# Reading a hydrophobic site with a nanobody

A tyrosine, with a tryptophan as its next neighbour in the chain, sits among the aromatic and aliphatic side chains that make up our site. The target is a peptidase S24/S26A/S26B/S26C domain-containing protein from Actinomycetes, or possibly one domain of it, and the binder is a nanobody (VHH) of 121 residues.

Target sequence: MITAVRVTGDSMIPALRPGDWLLVRRGAAIRPGDVVVARRPHGLIVKRAFRLTDEGWWVESDNQRAPGRQDSWNFGAVPADDVVGRVVARYWPWPLRLFWRAR

Starting nanobody: DVQLQESGGGSVQAGGSLTLSCTASGLTSSILLAGWYRQAPGKERELIATIVDGAPELYKDSVQGRFIITRDNTGDNTKSTVTLQMNRLKPEDTAVYYCNTLLTRDLSVTWGQGTRVTVSS

Computed backbone of the complex, before any changes:
Amino acid sequence: MITAVRVTGDSMIPALRPGDWLLVRRGAAIRPGDVVVARRPHGLIVKRAFRLTDEGWWVESDNQRAPGRQDSWNFGAVPADDVVGRVVARYWPWPLRLFWRAR
Amino acid sequence: DVQLQESGGGSVQAGGSLTLSCTASGLTSSILLAGWYRQAPGKERELIATIVDGAPELYKDSVQGRFIITRDNTGDNTKSTVTLQMNRLKPEDTAVYYCNTLLTRDLSVTWGQGTRVTVSS
């Protein structure tokens, strides 16, 4: 199942910018290097998955200089049940960008 | 395997309206995303409207409020139609209009052949 999510922060610049619209494959298997959407107490976040730990996925902001950024360095690993899915595309604005698996 | 047919293009006076249609056939999975693009002479192709189920329709500023993208979802996975209603047309809307689709299964992008729209002052 795929859903749409809008980027609202600058923590993933330059890969993603505020106002970008993303397609998210829910329940997708996650690999290191994937961009993921995860649930946090204050809403959804978009981060890059780095490694799977015993407590869940360690996720990081691509833009470590973003003001007020929060990632696993701040809150630890994201439990697997809180990972909504993998970002597979940015469909707005043009051009369409597909997110290939990093390898 | 998927084929797209654009239709509805033509010549119209400024201030007029046209309705473009994009019929997708040969679908092997549902359409996840559909978009309308245009390419004016000497310019790059630009995305002007997009529709994704469960999300707001999105429009480029130059067409916001004048163009309406809709999708006829009849539940038949072998055929689907995406429509662009174009109102209050301006000479700068003159272009070849293309649709594309992105399918849920393999995220493949399919393009149509385009339909020409000419808006006279």

All structures here are computed, and every verdict on binding is a prediction drawn from a modelled interface, with nothing measured. Numbering runs sequentially along each chain and follows no antibody scheme.

The tyrosine is the target's Tyr91. It lies on a strand, as do target Ile2, Ala4, Trp21, Leu23, Arg25, Val88, Trp92 and Leu98, while Trp94 and Leu96 lie in a loop. Each variant makes one replacement in the nanobody and is compared with the reference, the best design so far.

## 1. L32V

Problem: Leu32, in CDR1, packs against the target's Ile2 and Leu23. What happens when it is shortened to valine?

Solution: The predicted effect is positive, and this variant becomes the reference. Val32 keeps both partners. In CDR3, Thr104 now reaches target Ile2, and Arg105 gains a backbone hydrogen bond to target Arg25. The smaller side chain may let the neighbouring loop settle closer.

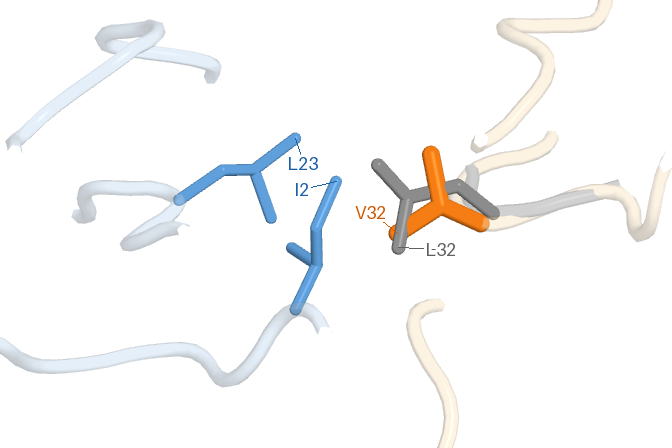
L32V beside target Ile2 and Leu23, with the old side chain gray, the new one orange and the target's residues blue. Dashes in these pictures mark polar contacts in a single prediction; the description keeps to bonds found in a majority of the models.

## 2. L102I

Problem: Leu102, in CDR3, rests on the target's Leu96. Does its isomer, isoleucine, behave differently?

Solution: Predicted binding is about the same, so Leu102 stays. Isoleucine also rests on Leu96, which suggests that this contact tolerates either branching pattern.

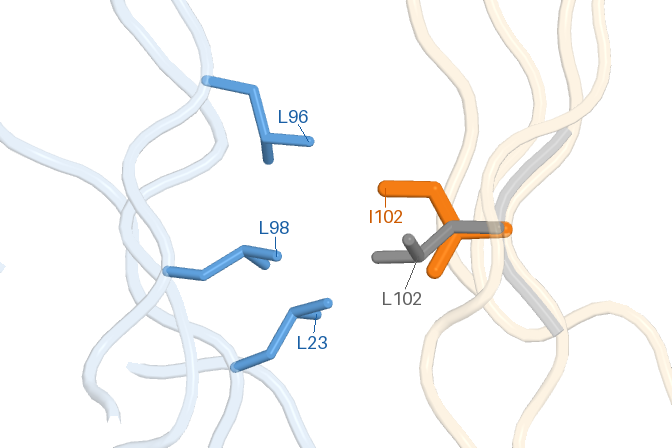
L102I with target Leu23, Leu96 and Leu98.

## 3. S30R

Problem: Ser30, in CDR1, has no stable contact with the target. What does a long, positively charged arginine do here?

Solution: The prediction hardly moves, and the reference stands. Arg30 finds no lasting partner either, so its charge probably has little to act on.

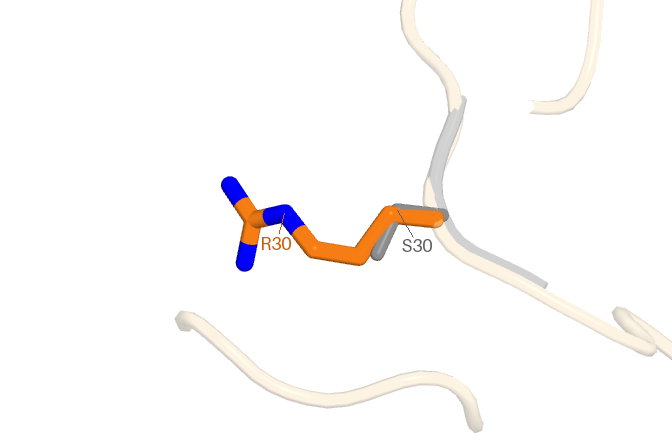
S30R, with no target residue near enough to be drawn.

## 4. R105Y

Problem: Arg105, in CDR3, makes a backbone hydrogen bond to the target's Arg25. How does tyrosine fare in its place?

Solution: The predicted effect is neutral, and we keep arginine. Tyr105 only grazes Arg25, and the binder's Thr104 loses its packing on target Ile2. Either those contacts contribute little, or removing a positive charge near Arg25 offsets their loss.

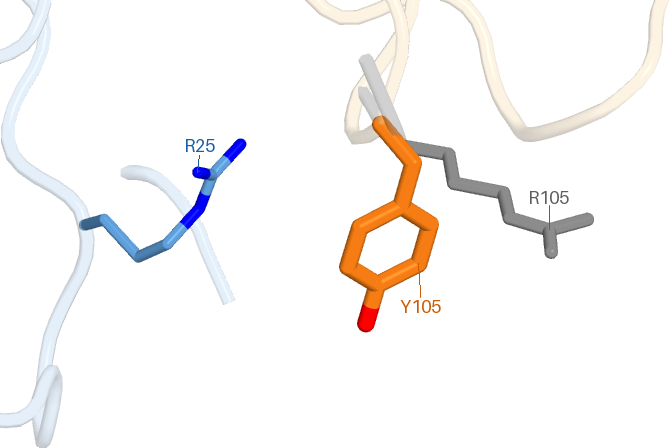
R105Y with target Arg25.

## 5. P56L

Problem: Pro56, in CDR2, lies against the target's Trp21. What follows if the rigid ring gives way to leucine?

Solution: The replacement is predicted to weaken binding and is set aside. Leu56 still meets Trp21, while the binder's Arg105 loses its backbone hydrogen bond to target Arg25. That bond also disappeared in R105Y at no net cost, so a likelier explanation is that proline helps hold CDR2 in shape.

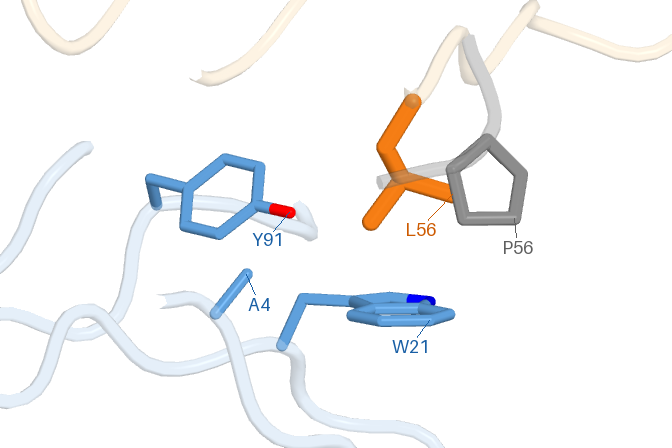
P56L with target Ala4, Trp21 and Tyr91.

## 6. V109W

Problem: Val109, in CDR3, just brushes the target's Leu96. What do you expect from a bulky tryptophan?

Solution: Predicted binding stays roughly level, and the reference is unchanged. Trp109 does pack on target Trp94 and Leu96, but extra hydrophobic contact with this loop seems to bring no net return.

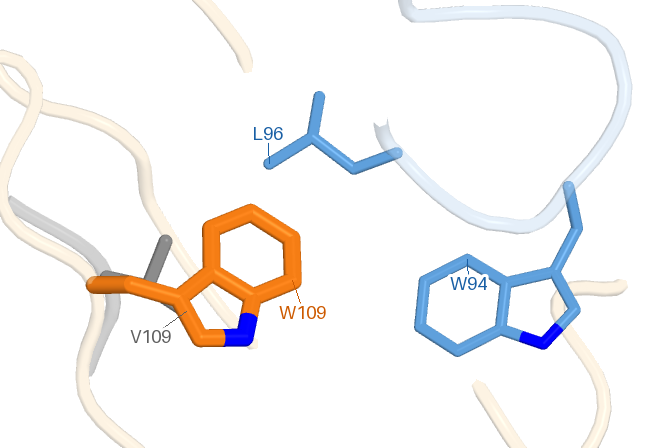
V109W with target Trp94 and Leu96.

## 7. L58S

Problem: Leu58, in CDR2, packs on the target's Trp21 and Trp92. How does a small, polar serine compare?

Solution: Here the predicted effect is negative, so leucine remains. Ser58 touches Trp92 but no longer Trp21, and the binder's Thr50 loses target Tyr91. Serine is probably too short and too polar to fill the space beside these rings.

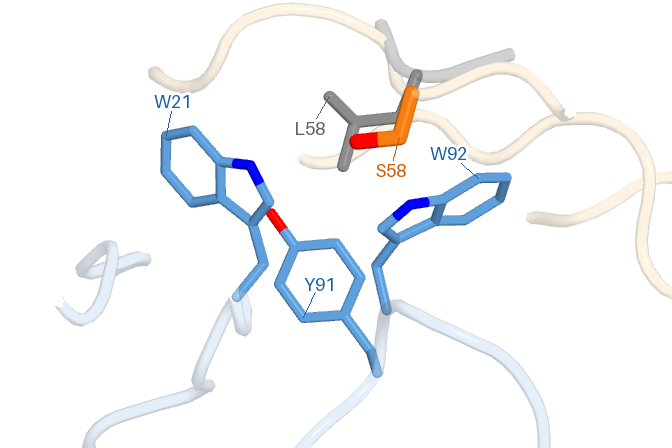
L58S with target Trp21, Tyr91 and Trp92.

## 8. T50K

Problem: Thr50, in CDR2, sits against the target's Tyr91 and Trp92. Lysine can interact with aromatic rings through its charge, but is also much longer. Which matters more?

Solution: Lysine is predicted to weaken binding greatly, and we leave it behind. It keeps Trp92 and loses Tyr91. A close-packed spot probably has little room for the long chain and little water for its charged tip.

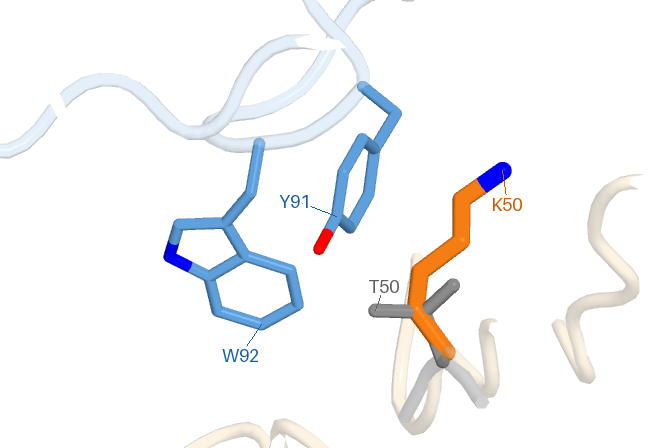
T50K with target Tyr91 and Trp92.

## 9. Y59L

Problem: Tyr59, in CDR2, makes only glancing contact with the target's Trp92. Does exchanging it for leucine matter?

Solution: The predicted effect is negative, and tyrosine is retained. Leu59 grazes Trp92 just as lightly, and the binder's Leu58 even gains packing on target Tyr91. The contacts do not explain the decline. The tyrosine may support the nanobody's own structure.

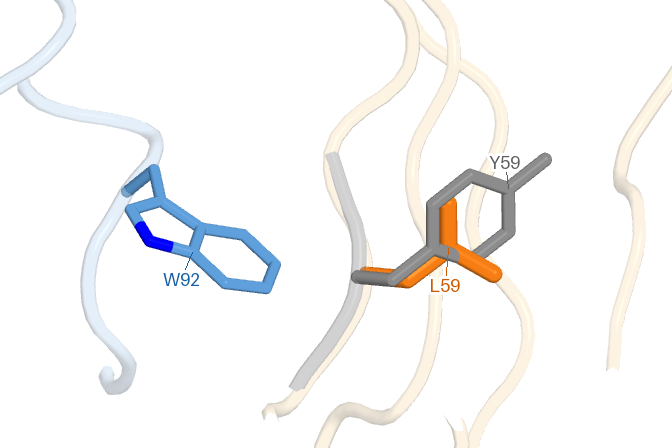
Y59L with target Trp92.

## 10. L58F

Problem: Return to Leu58 and its partners, target Trp21 and Trp92. What does an aromatic phenylalanine do among these rings?

Solution: It is predicted to weaken binding, so Leu58 stays. Phe58 packs on both tryptophans and on target Tyr91, but the binder's Thr50 loses both Tyr91 and Trp92. The ring appears to gain contact at its neighbour's expense. Together with L58S, this points to a space suited to a medium-sized hydrophobic side chain.

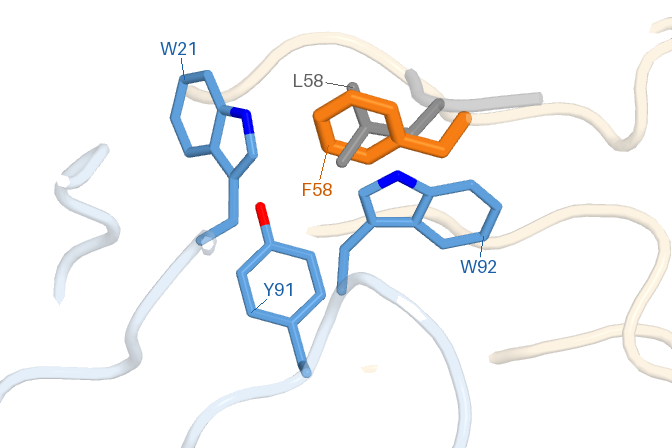
L58F with target Trp21, Tyr91 and Trp92.

## 11. Y59A

Problem: Tyr59 only skims the target's Trp92. What if it is cut back to alanine?

Solution: The predicted effect is strongly negative, and the variant is dropped. Ala59 has no steady target contact, and the whole nanobody shifts. Its Val32 leaves target Leu23, and its framework residues Tyr37 and Leu47 leave target Trp94. New contacts form, from binder Tyr37 to target Trp92, Glu57 to Trp21 and Val109 to Trp94, without making up the difference. Tyr59 plausibly braces the binding face.

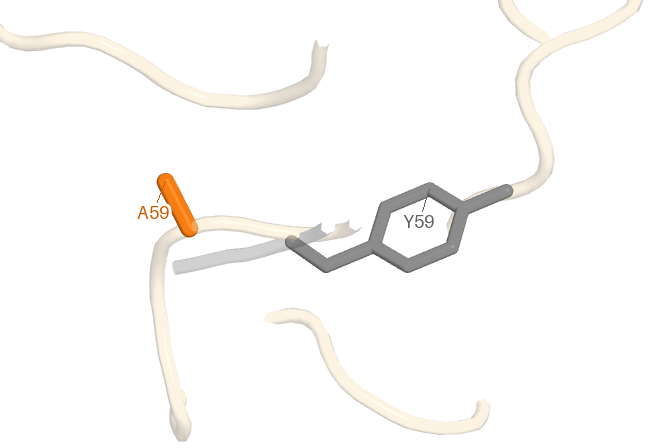
Y59A, with the old binder laid onto the new pose and no target residue close enough to be drawn.

## 12. V52D

Problem: Val52, in CDR2, packs on the target's Leu23 and Tyr91. How does aspartate, similar in size but charged, compare?

Solution: Binding is predicted to weaken sharply, so valine stays. Asp52 forms a hydrogen bond to Tyr91 but gives up valine's packing, and the binder's Thr50 also loses Tyr91. The bond probably cannot repay the cost of placing a carboxylate against a hydrophobic surface.

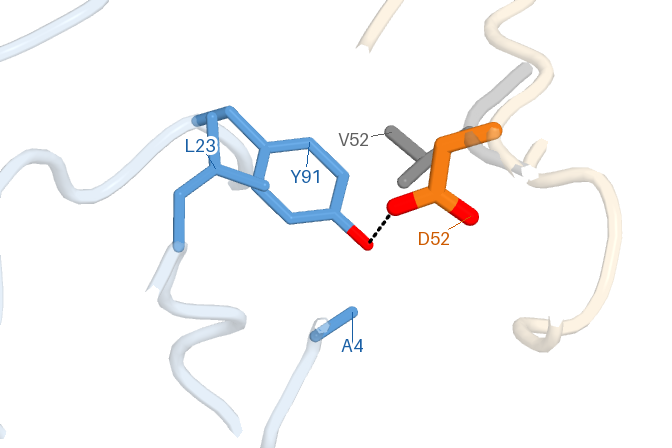
V52D with target Ala4, Leu23 and Tyr91.

## 13. V109E

Problem: Val109 makes only light contact with the target's Leu96. What does a negatively charged glutamate do here?

Solution: Glutamate is predicted to strengthen binding, and this variant, which also carries L32V, is the new reference. Glu109 touches Leu96 just as lightly, so the contacts do not account for the gain. The position may be exposed enough to favor a well-hydrated side chain.

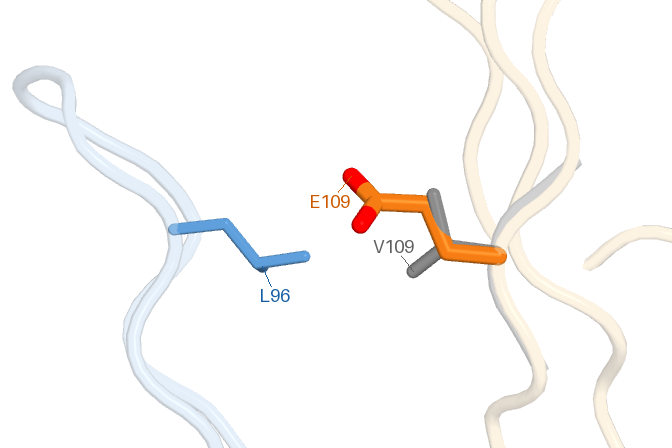
V109E with target Leu96.

## 14. E109I

Problem: Glu109 now sits at the fringe of the target's Leu96. What happens with a hydrophobic isoleucine there?

Solution: The predicted effect is negative, and glutamate holds its place. Ile109 does pack on Leu96, but as with tryptophan, closer contact brings no advantage. Whatever the glutamate supplies seems to be worth more.

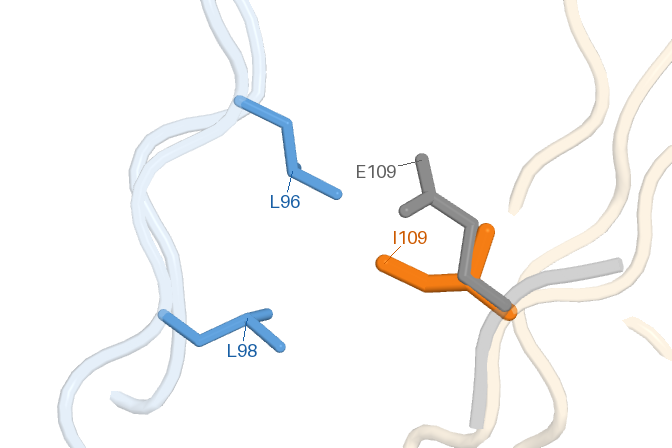
E109I with target Leu96 and Leu98.

## 15. E109L

Problem: Leucine branches farther from the backbone than isoleucine. How does it do in place of Glu109, with its faint touch on target Leu96?

Solution: It too is predicted to weaken binding and is not kept. Leu109 packs on Leu96, and the binder's Trp111 gains target Trp94, while its Arg105 loses the backbone hydrogen bond to target Arg25. Since both isomers fall short, polarity probably matters more here than branching.

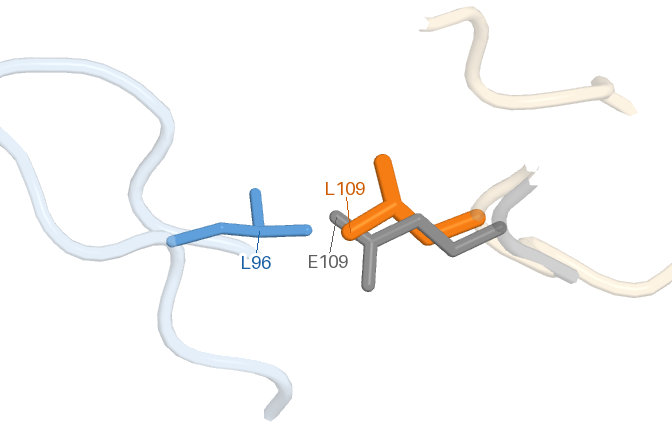
E109L with target Leu96.

## 16. T104P

Problem: Thr104, in CDR3, packs on the target's Ile2 and makes a backbone hydrogen bond to its Arg25. What does proline do to this arrangement?

Solution: The predicted effect is negative, so threonine stays. Pro104 preserves the hydrogen bond but loses Ile2, and the binder's Glu109 now packs on target Leu96. The lost packing may contribute, although R105Y shed it without net harm. Proline's restricted backbone may also suit this loop poorly.

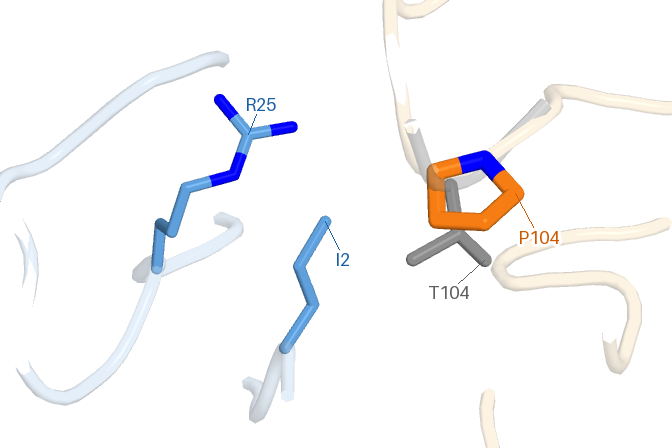
T104P with target Ile2 and Arg25.

## 17. Y59D

Problem: Consider Tyr59 again, at the edge of the target's Trp92. How does aspartate fare there?

Solution: The prediction is for much weaker binding, and tyrosine remains. Asp59 still grazes Trp92, and the contacts offer no explanation. With leucine, alanine and aspartate all falling short, a structural role for the large ring is a reasonable inference.

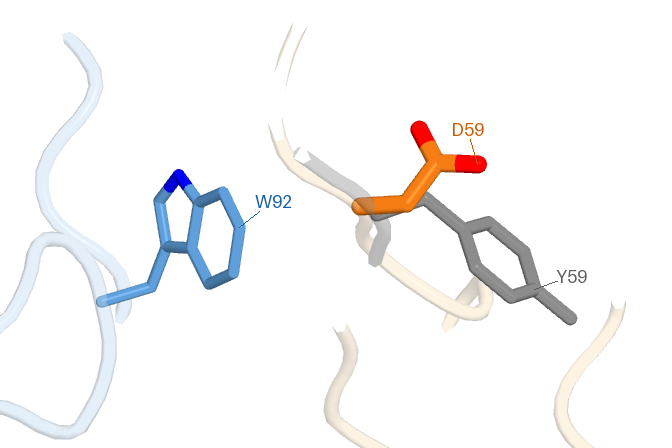
Y59D with target Trp92.

## 18. T50V

Problem: Thr50 packs on the target's Tyr91 and Trp92. Valine has nearly the same shape, with a methyl in place of the hydroxyl. Does the difference count?

Solution: No appreciable change is predicted, and the reference keeps threonine. Val50 holds both aromatic partners. Set beside T50K, this suggests that a compact, uncharged side chain matters and the hydroxyl is dispensable.

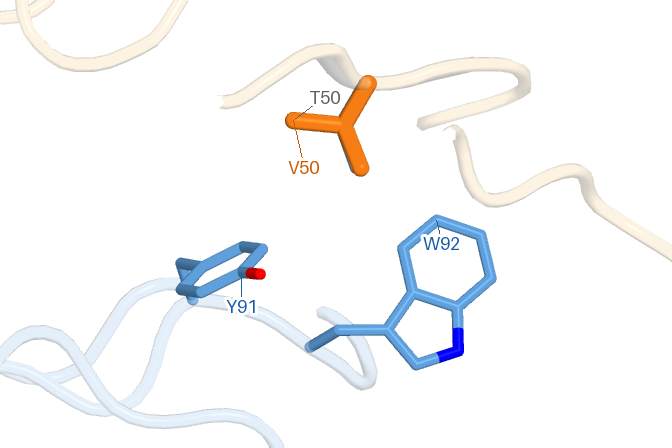
T50V with target Tyr91 and Trp92.

## 19. L107I

Problem: Leu107, in CDR3, packs on the target's Val88 and Leu98. What happens when isoleucine moves the branch point?

Solution: The predicted effect is large and negative, so leucine stays. Ile107 keeps Val88 but loses Leu98. Elsewhere, binder Glu109 packs on target Leu96, and binder Thr50 loses target Tyr91. Unlike position 102, this spot seems to depend on leucine's particular shape.

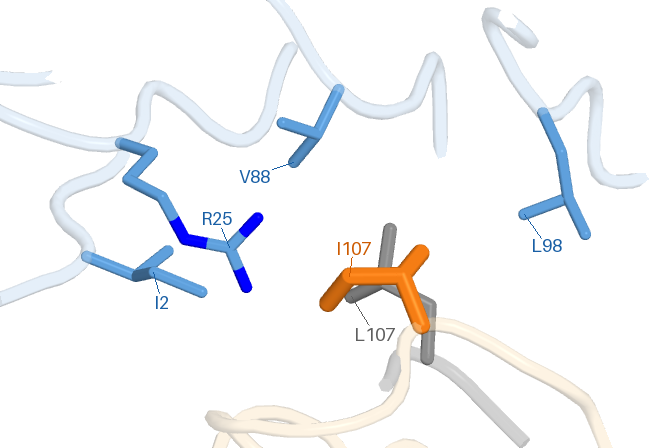
L107I with target Ile2, Arg25, Val88 and Leu98.

## What the target wants

The best design overall carries L32V and V109E. It is predicted to bind much more strongly than the starting nanobody, and its modelled interface is of moderate confidence.

Final nanobody: DVQLQESGGGSVQAGGSLTLSCTASGLTSSIVLAGWYRQAPGKERELIATIVDGAPELYKDSVQGRFIITRDNTGDNTKSTVTLQMNRLKPEDTAVYYCNTLLTRDLSETWGQGTRVTVSS

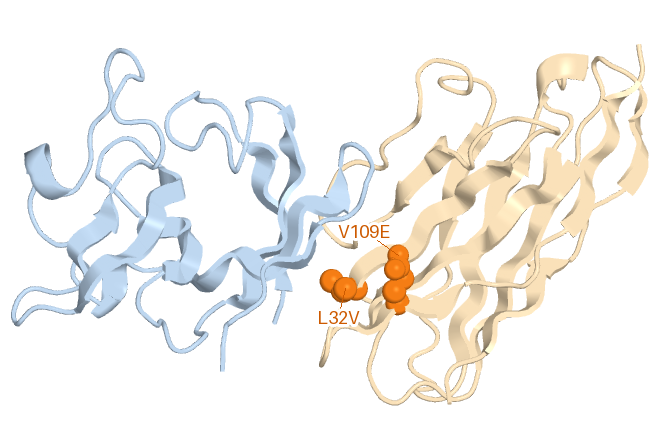
The final complex, with the target pale blue, the binder pale orange and the side chains that differ from the start as orange spheres.

The predictions favor well-fitted, uncharged side chains over the target's Trp21, Leu23, Tyr91 and Trp92. In the binder's CDR2, that means threonine or valine at 50, valine at 52, proline at 56 and leucine at 58, supported by Tyr59 despite its slight contact. Binder Leu33 also covers target Tyr91, and framework Tyr37 and Leu47 cover Trp94, though none of these is varied here.

Toward target Ile2 and Arg25, the models favor valine at binder position 32 and threonine at 104. Binder Leu107 suits target Val88 and Leu98, while leucine or isoleucine at 102 serves target Leu96. At 109, glutamate does better than the hydrophobic side chains tried, and positions 30 and 105 tolerate the replacements tested.

The predictions argue against charge at binder positions 50 and 52, a much smaller or larger side chain at 58, losing Pro56 or Tyr59, proline at 104 and isoleucine at 107. They also give no reason to add contact for its own sake, since what this target appears to reward is a side chain that fits without displacing its neighbours.